Designing a minibinder against a nucleotidyl transferase domain

The surface this binder covers is a hydrophobic patch, rich in aromatic side chains and bordered by acidic residues and arginines. It spans helices, strands and loops of a polymerase nucleotidyl transferase domain-containing protein from a Candidatus Acetothermia bacterium.

Target sequence: MGTSLAERREQCAAALERALELAISRLAELPEVEKLVVFGSYQRGSRDLFTDLDLLVVIRSTEGFLERMQRLYGLLAGTGVDLDLFAYTPEEIEENMSRPFFRRILAEGEVIHEKRG

Starting binder: PSEEEEEEDKKRKAEIKARLEEAKKEFEKAKKKVEENGDTLSKEEKERYEKLEFNYFKFEKAANIFLSRPEGNKKNFEFLVRLVKKALKYVLN

Predicted starting complex, target first:
Amino acid sequence: MGTSLAERREQCAAALERALELAISRLAELPEVEKLVVFGSYQRGSRDLFTDLDLLVVIRSTEGFLERMQRLYGLLAGTGVDLDLFAYTPEEIEENMSRPFFRRILAEGEVIHEKRG
Amino acid sequence: PSEEEEEEDKKRKAEIKARLEEAKKEFEKAKKKVEENGDTLSKEEKERYEKLEFNYFKFEKAANIFLSRPEGNKKNFEFLVRLVKKALKYVLN
């Protein structure tokens, strides 16, 4: 008696959706967070055990990049899924627009939270 | 800071340098494979390359900052080790 393949996929999808909702709620409380973008396999519809949540966080910050990343990973601890965070200031995004991966994230990613004004 | 802490900082920096060189080599190898095989790559292979690329550049940025500092602290070192392990998870076979 084992869980069917279809049931396991539904469980993965539910876990990923819940983890994304938690990530949004925790990050949207931060006034310095300007935008959240989901990209990668989750954004394209993947919902298996190997699906990560890939999140770009556009954040106003005077923290160094290392400290900023450590803080945000800490805020998202315990979501239960494999999660990739990419936390950049608007200035850092502009500095890196020559790199194809930044252009692809911004062109193809889905904005799931954006602060107005 | 003690002489023991300074020696540990040097060892941490040396290891991060070595890991950055390894990660760069793996990323460039994957990039070449993608360039040579173009549209013949499966959707899954393109997805793995995309993840490798994103995680490599995240690690590269963090590593360069760590190496530019006069001190290499243990907490930042441990975080960088986790980042590079994540990046190398997506190496194309």
């Amino acid at each position: 008696m084992g869980t069917s393949l279809a049931e396991r996929r539904e469980q993965c999808a539910a876990a990923l959706e819940r983890a994304l909702e938690l990530a949004i709620s925790r990050l949207a409380e931060l006034p310095e967070v300007e935008k959240l973008v989901v990209f990668g396999s989750y954004q394209r519809g993947s919902r298996d055990l190997f699906t990560d949540l890939d999140l770009l966080v556009v954040i106003r910050s005077t923290e160094g990049f290392l400290e900023r990343m450590q803080r945000l990973y800490g805020l998202l601890a315990g979501t239960g899924v494999d999660l990739d965070l990419f936390a950049y200031t608007p200035e850092e995004i502009e500095e890196n627009m020559s790199r194809p991966f930044f252009r692809r994230i911004l062109a193809e990613g889905e904005v799931i939270h954006e602060k107005r004004g | 800071p003690s002489e023991e802490e300074e020696e540990e900082d040097k060892k941490r920096k040396a290891e991060i340098k070595a890991r950055l060189e390894e990660a760069k080599k793996e990323f460039e190898k994957a990039k070449k494979k993608v360039e040579e095989n173009g549209d013949t790559l499966s959707k899954e292979e393109k997805e793995r390359y995309e993840k490798l690329e994103f995680n490599y550049f995240k690690f590269e940025k963090a590593a360069n900052i760590f190496l530019s500092r006069p001190e290499g602290n243990k907490k930042n070192f441990e975080f960088l080790v986790r980042l590079v392990k994540k990046a190398l998870k997506y190496v194309l076979n």

The 93-residue binder meets the target mainly through its second and third helices. Each step mutates the best design so far, called the template, and is compared with it. All structures and effects here come from computation, and none has been measured in an experiment.

Step 1. Problem: What does F57H+I65F+F79H do to the starting binder? Solution: Predicted affinity falls sharply, and no reliable pose emerges. In the template, binder F57 rests on target R99 and F101, I65 on target F65, and F79 on target L66, M69, Q70 and Y73. Polar histidines may suit these sites poorly, but without a pose the cause stays open.

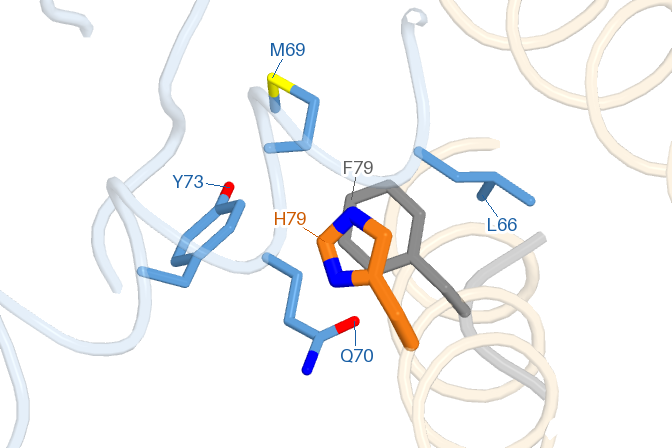
F79H beside target L66, M69, Q70 and Y73, with the old side chain gray, the new one orange and target residues blue. These views use one predicted model apiece and draw its polar contacts as dashes; some don't hold up in repeat predictions, and the text doesn't count them.

Step 2. Problem: How does N55H+K58R fare in helix 2? Solution: It ranks higher and becomes the template. Binder H55 trades a hydrogen bond to target D84 for packing against D84 and F86. R58 keeps the lysine's contacts with target M69, Y73, F86 and the L85 backbone, and adds F65. Binder F57 also reaches target Y88 and N96. The larger side chains probably cover the patch better, though their contributions cannot be separated.

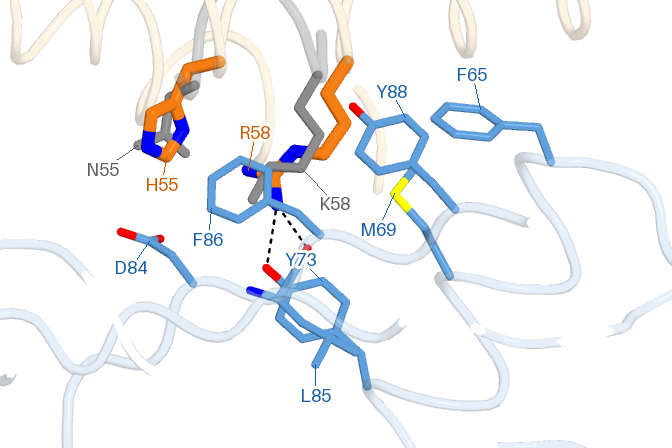
K58R and N55H with target F65, M69, Y73, D84, L85 and F86.

Step 3. Problem: What follows from R69Y+F79N, in a loop and helix 3? Solution: The pair is expected to reduce affinity. Binder residue 69 exchanges its salt bridge to target E67 for a hydrogen bond. N79 touches target M69 and hydrogen-bonds to Q70 but loses L66 and Y73, suggesting that a small amide covers too little of this greasy site.

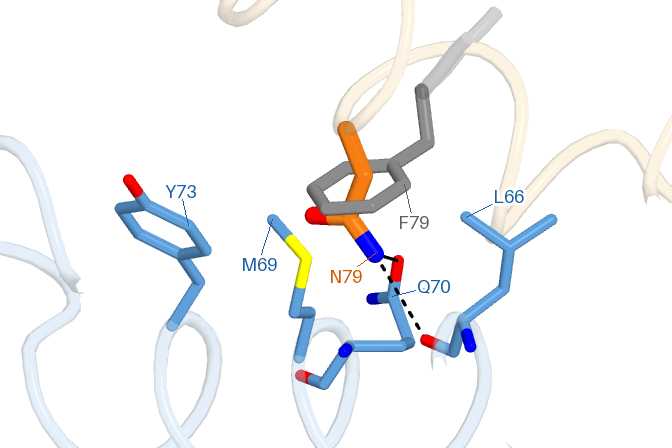
F79N with target L66, M69, Q70 and Y73.

Step 4. Problem: Does R48A in helix 2 make a difference? Solution: It is predicted to be helpful and is carried forward. Neither residue contacts the target steadily, so local contacts do not explain the gain. The effect may be indirect: binder R58 gains a salt bridge to target D84, while I65 and K75 reach target L66 and Q70, respectively.

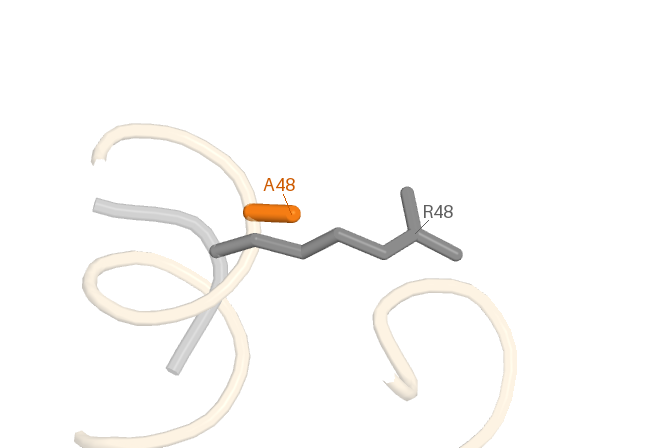
R48A, with no target residue near enough to be drawn.

Step 5. Problem: How does F54L+R58E in helix 2 compare? Solution: It ranks lower. Binder L54 still lies among target F39, F86 and F101, exchanging D54 for I105. E58 loses the arginine's bonds to target Y73, D84 and the L85 backbone. An acid is probably a poor partner for D84, although the leucine may share the blame.

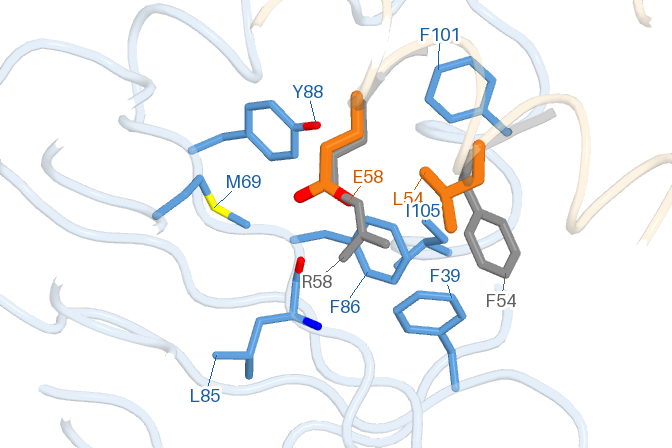
R58E and F54L with target F39, M69, L85, F86, Y88 and F101.

Step 6. Problem: And if the pair is E50A+R58E? Solution: Predicted affinity falls steeply. In helix 2, binder A50 gives up the salt bridge to target R44, and E58 retains only its contact with target F86. Removing two charge pairs without adding packing is a plausible cause.

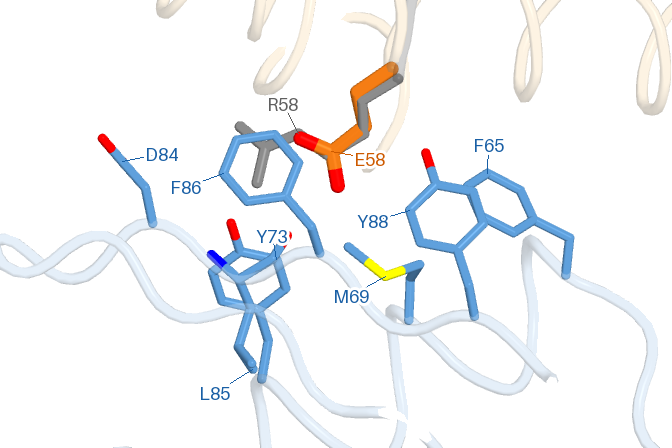
R58E with target F65, M69, Y73, D84, L85 and F86.

Step 7. Problem: Where does E50S+R58A+L80M land? Solution: It ranks far below the template. Binder S50 replaces the salt bridge to target R44 with a hydrogen bond to R104. Residue 80, in helix 3, only grazes target L66 either way. A58 touches just target F65, and its lack of reach and polar groups is the likeliest cost.

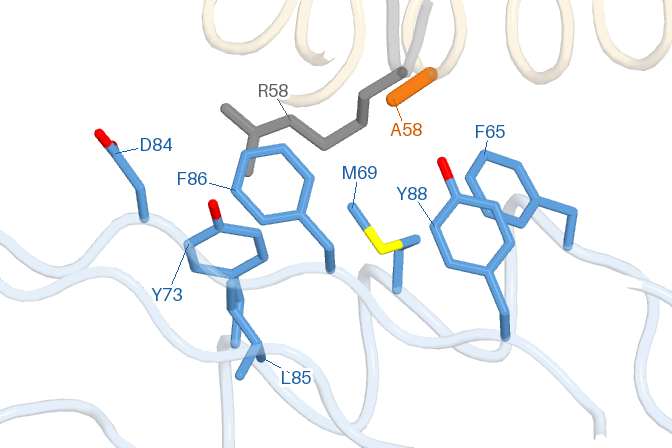
R58A with target F65, M69, Y73, D84, L85 and F86.

Step 8. Problem: What is the effect of F57Y+K61G in helix 2? Solution: It is predicted to be very harmful. Binder F57 nestles among target Y88, N96, R99, F101 and F102, whereas Y57 merely brushes R99. G61 loses both the packing on target F65 and the salt bridge to E92, and glycine may also loosen the helix.

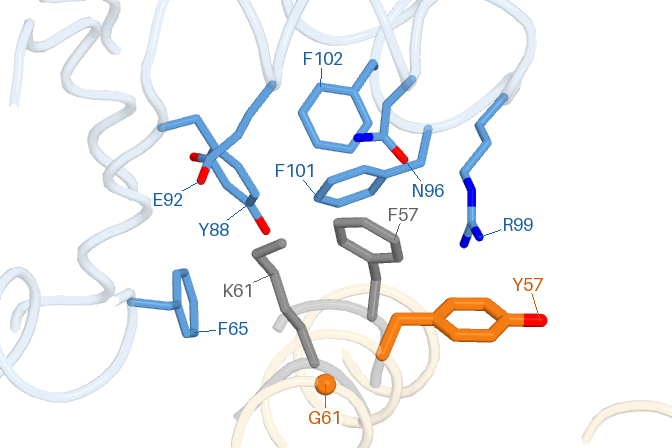
F57Y and K61G with target F65, Y88, E92, N96, R99, F101 and F102.

Step 9. Problem: What about R82F in helix 3? Solution: It is predicted to be harmless, ranking about level, and is not kept. Binder R82 has no steady partner, while F82 settles against target Y73. Elsewhere, binder K89 gains a salt bridge to target D52 and R58 loses its bridge to D84, so the changes may cancel.

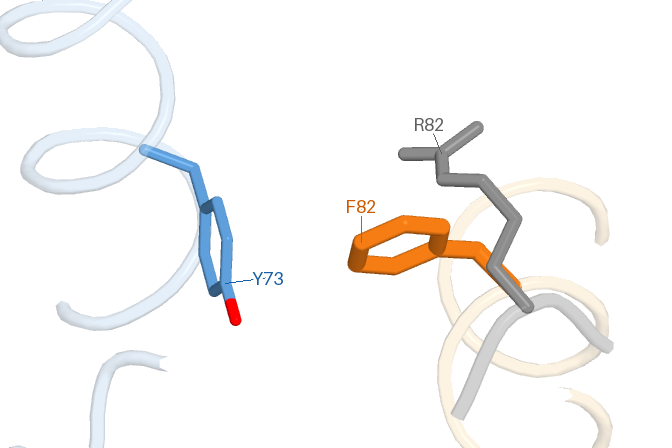
R82F beside target Y73.

Step 10. Problem: How does helix 2 respond to E53R+R58Y? Solution: The pair is expected to reduce affinity greatly. Binder R53 loses the salt bridge to target R104 and scarcely meets F101. Y58 packs broadly and hydrogen-bonds to the target A87 backbone, but drops the bonds to Y73, D84 and L85. Binder F57 also loses three partners, so the added ring seems not to compensate.

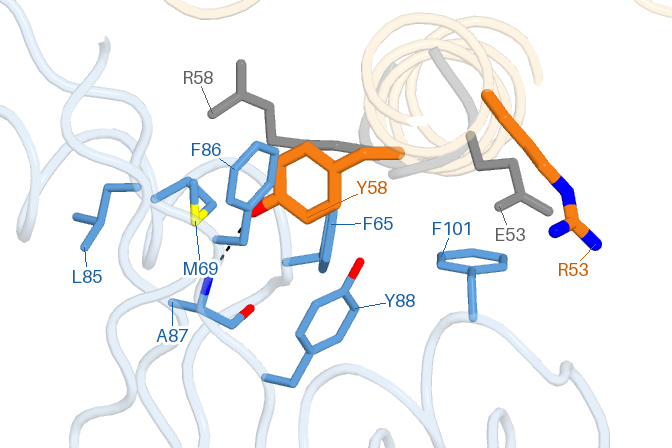
R58Y and E53R with target F65, M69, L85, F86, A87, Y88 and F101.

Step 11. Problem: What happens with the loop mutation R69L? Solution: Predicted affinity falls a long way. Leucine cannot reproduce the salt bridge to target E67 and finds no lasting partner. Binder K51 also loses its bridges to target D52 and D54, as it does in step 3. The loop arginine may therefore help position the whole binder.

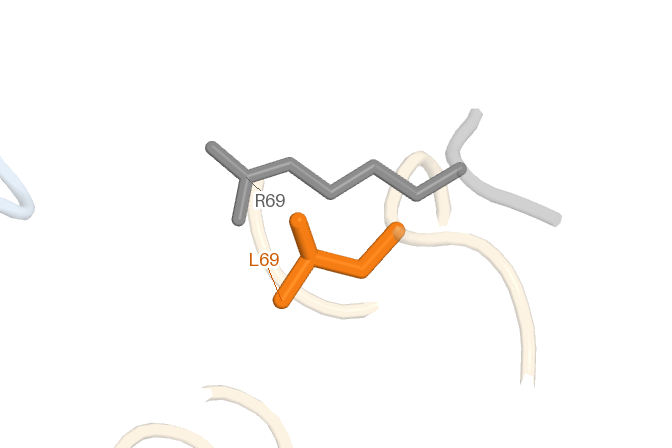
R69L, with the old binder laid onto the new pose and no target residue close enough to show.

Step 12. Problem: What comes of F79M+Y90F in helix 3? Solution: This variant ranks lower. Binder M79 keeps target M69, Q70 and Y73 but misses L66. F90 lacks the hydroxyl that bonds to target D52, and binder K51 again loses both salt bridges. Both mutations are conservative, yet each removes a contact that may matter.

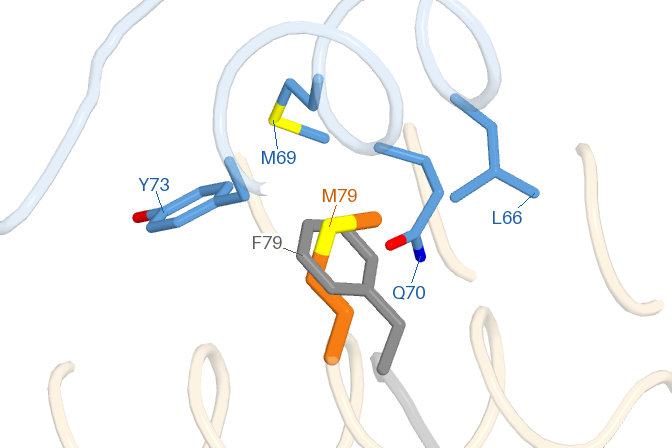
F79M with target L66, M69, Q70 and Y73.

Step 13. Problem: How does F57Y+K61R+K75S rank? Solution: It ranks much lower, which the local contacts do not explain. Binder Y57 stays in its aromatic site and hydrogen-bonds to target N96, R61 keeps the bridge to E92, and S75 in helix 3 hydrogen-bonds to Q70. Elsewhere, binder R58 loses its bridge to target D84 and I65 loses target L66.

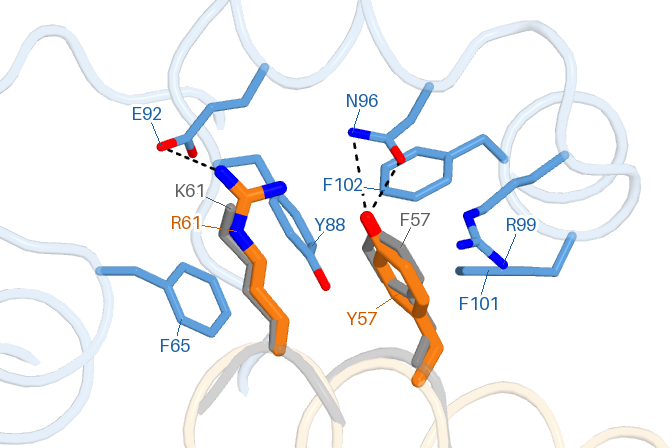
F57Y and K61R with target F65, Y88, E92, N96, R99, F101 and F102.

Step 14. Problem: What does A62K+I65V+K86P bring? Solution: It is predicted to be severely harmful, leaving no trustworthy pose. In the template, binder A62 and I65 sit against target F65, while binder K86 faces the target's aspartates, including D84. Lysine may crowd the first site, and proline removes a charge and could kink helix 3.

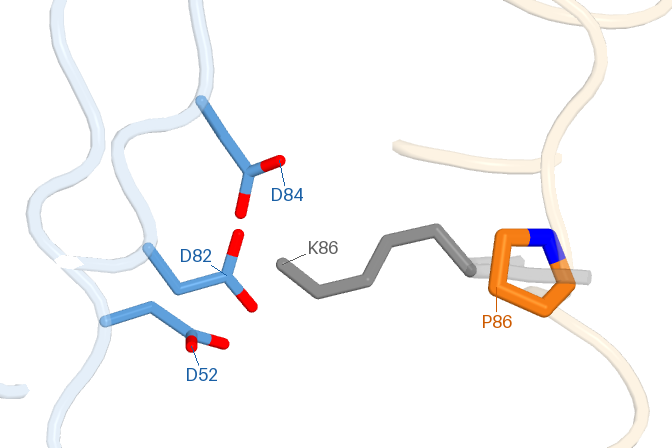
K86P near target D52, D82 and D84, with the variant laid onto the earlier design's pose.

Step 15. Problem: What is the result of E50N+E53D+R58Y? Solution: Predicted affinity falls. Binder N50 loses the bridge to target R44, and the shorter D53 pairs with target R99 instead of R104. Y58 again packs on aromatics and bonds to the A87 backbone while forfeiting the arginine's polar contacts. Binder K51 loses its bridges too, so the cost may be spread widely.

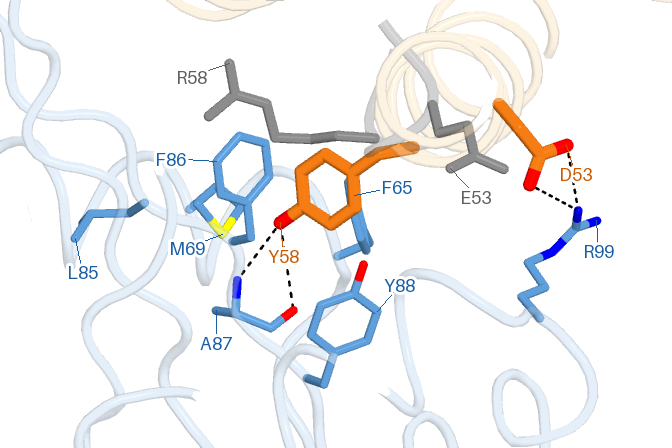
R58Y and E53D with target F65, M69, L85, F86, A87, Y88 and R99.

Step 16. Problem: What does F54I do on its own? Solution: It is expected to reduce affinity. Binder I54 still touches target F39, F86 and F101 but no longer D54, and nearby binder F57 loses target Y88, N96 and F102. A flat ring probably fills this aromatic pocket better than the branched isoleucine here or leucine in step 5.

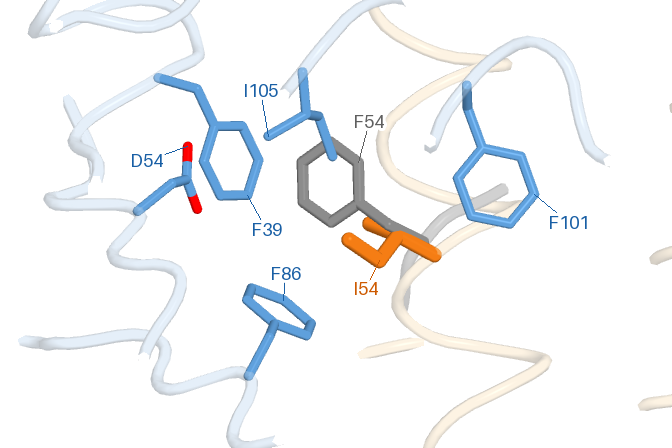
F54I with target F39, D54, F86, F101 and I105.

Step 17. Problem: How does E50F+K61M+I65S play out along helix 2? Solution: It is expected to enhance affinity and becomes the template. Binder F50 exchanges the bridge to target R44 for packing on F101, R104 and I105. M61 gives up its bridge to target E92 but lies against F65, Y88 and E92. S65 trades packing for a hydrogen bond to the target L66 backbone. Wider hydrophobic coverage may outweigh the lost charge pairs, though no mutation is tested alone.

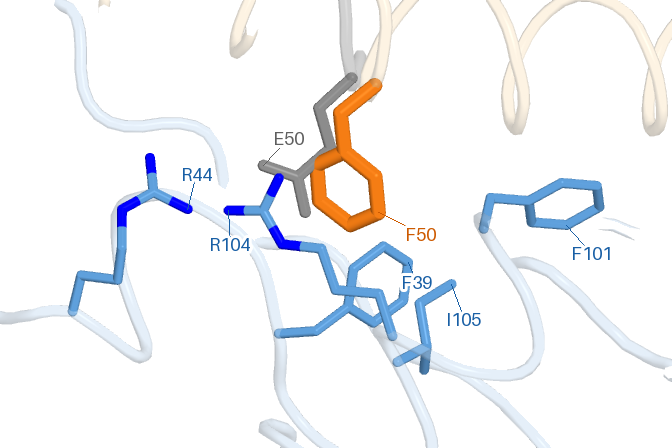
E50F with target F39, R44, F101, R104 and I105.

Step 18. Problem: What does E47Y in helix 2 change? Solution: The design ranks far lower. Binder Y47 still leans on target R44 but loses the glutamate's salt bridges to R44 and R104. Binder F50 and F57 also shed contacts. This position appears to need a negative charge between the two arginines.

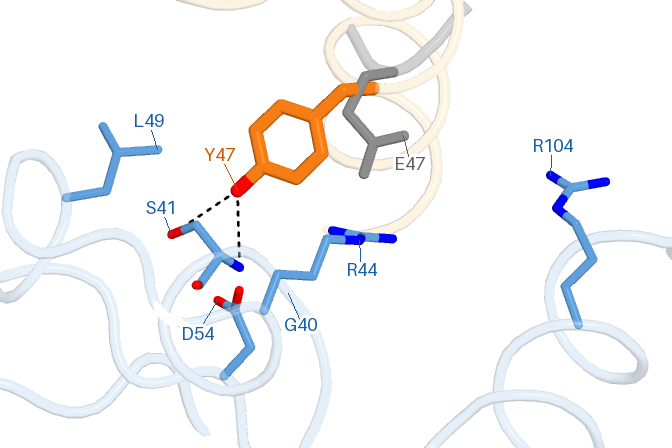
E47Y with target G40, S41, R44, L49, D54 and R104.

The best design overall comes from step 17. It carries R48A+E50F+N55H+K58R+K61M+I65S, ranks far above the start and has a confidently predicted interface.

Final binder: PSEEEEEEDKKRKAEIKARLEEAKKEFEKAKKKVEENGDTLSKEEKEAYFKLEFHYFRFEMAANSFLSRPEGNKKNFEFLVRLVKKALKYVLN

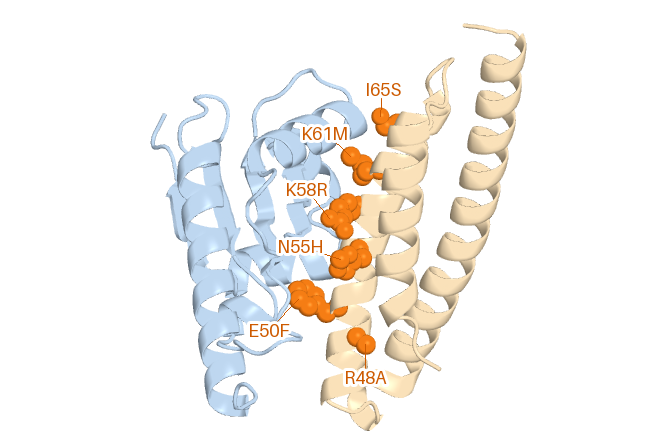
The final complex, with the target pale blue, the binder pale orange and side chains that differ from the start as orange spheres.

For this target, the predictions favor a hydrophobic center on the binder. Phenylalanine at 54 sits among target F39, F86 and F101, at 57 against Y88, F101 and F102, and at 79 over L66, M69 and Y73. F50, M61 and S65 are favored as a group, as are H55 and R58. Arginine suits position 58, seemingly because it combines packing with bonds to target Y73, D84 and the L85 backbone.

Around that center, the predictions favor matched charges: binder E47 facing target R44 and R104, and binder R69 facing target E67. Binder K51 and Y90 hold target D52, binder K86 pairs with D84, and alanine is preferred to arginine at 48.

The clearest things to avoid, each tested alone, are tyrosine at 47, isoleucine at 54 and leucine at 69. Every variant that replaces F57, R58 or F79 also ranks lower, though always alongside other mutations.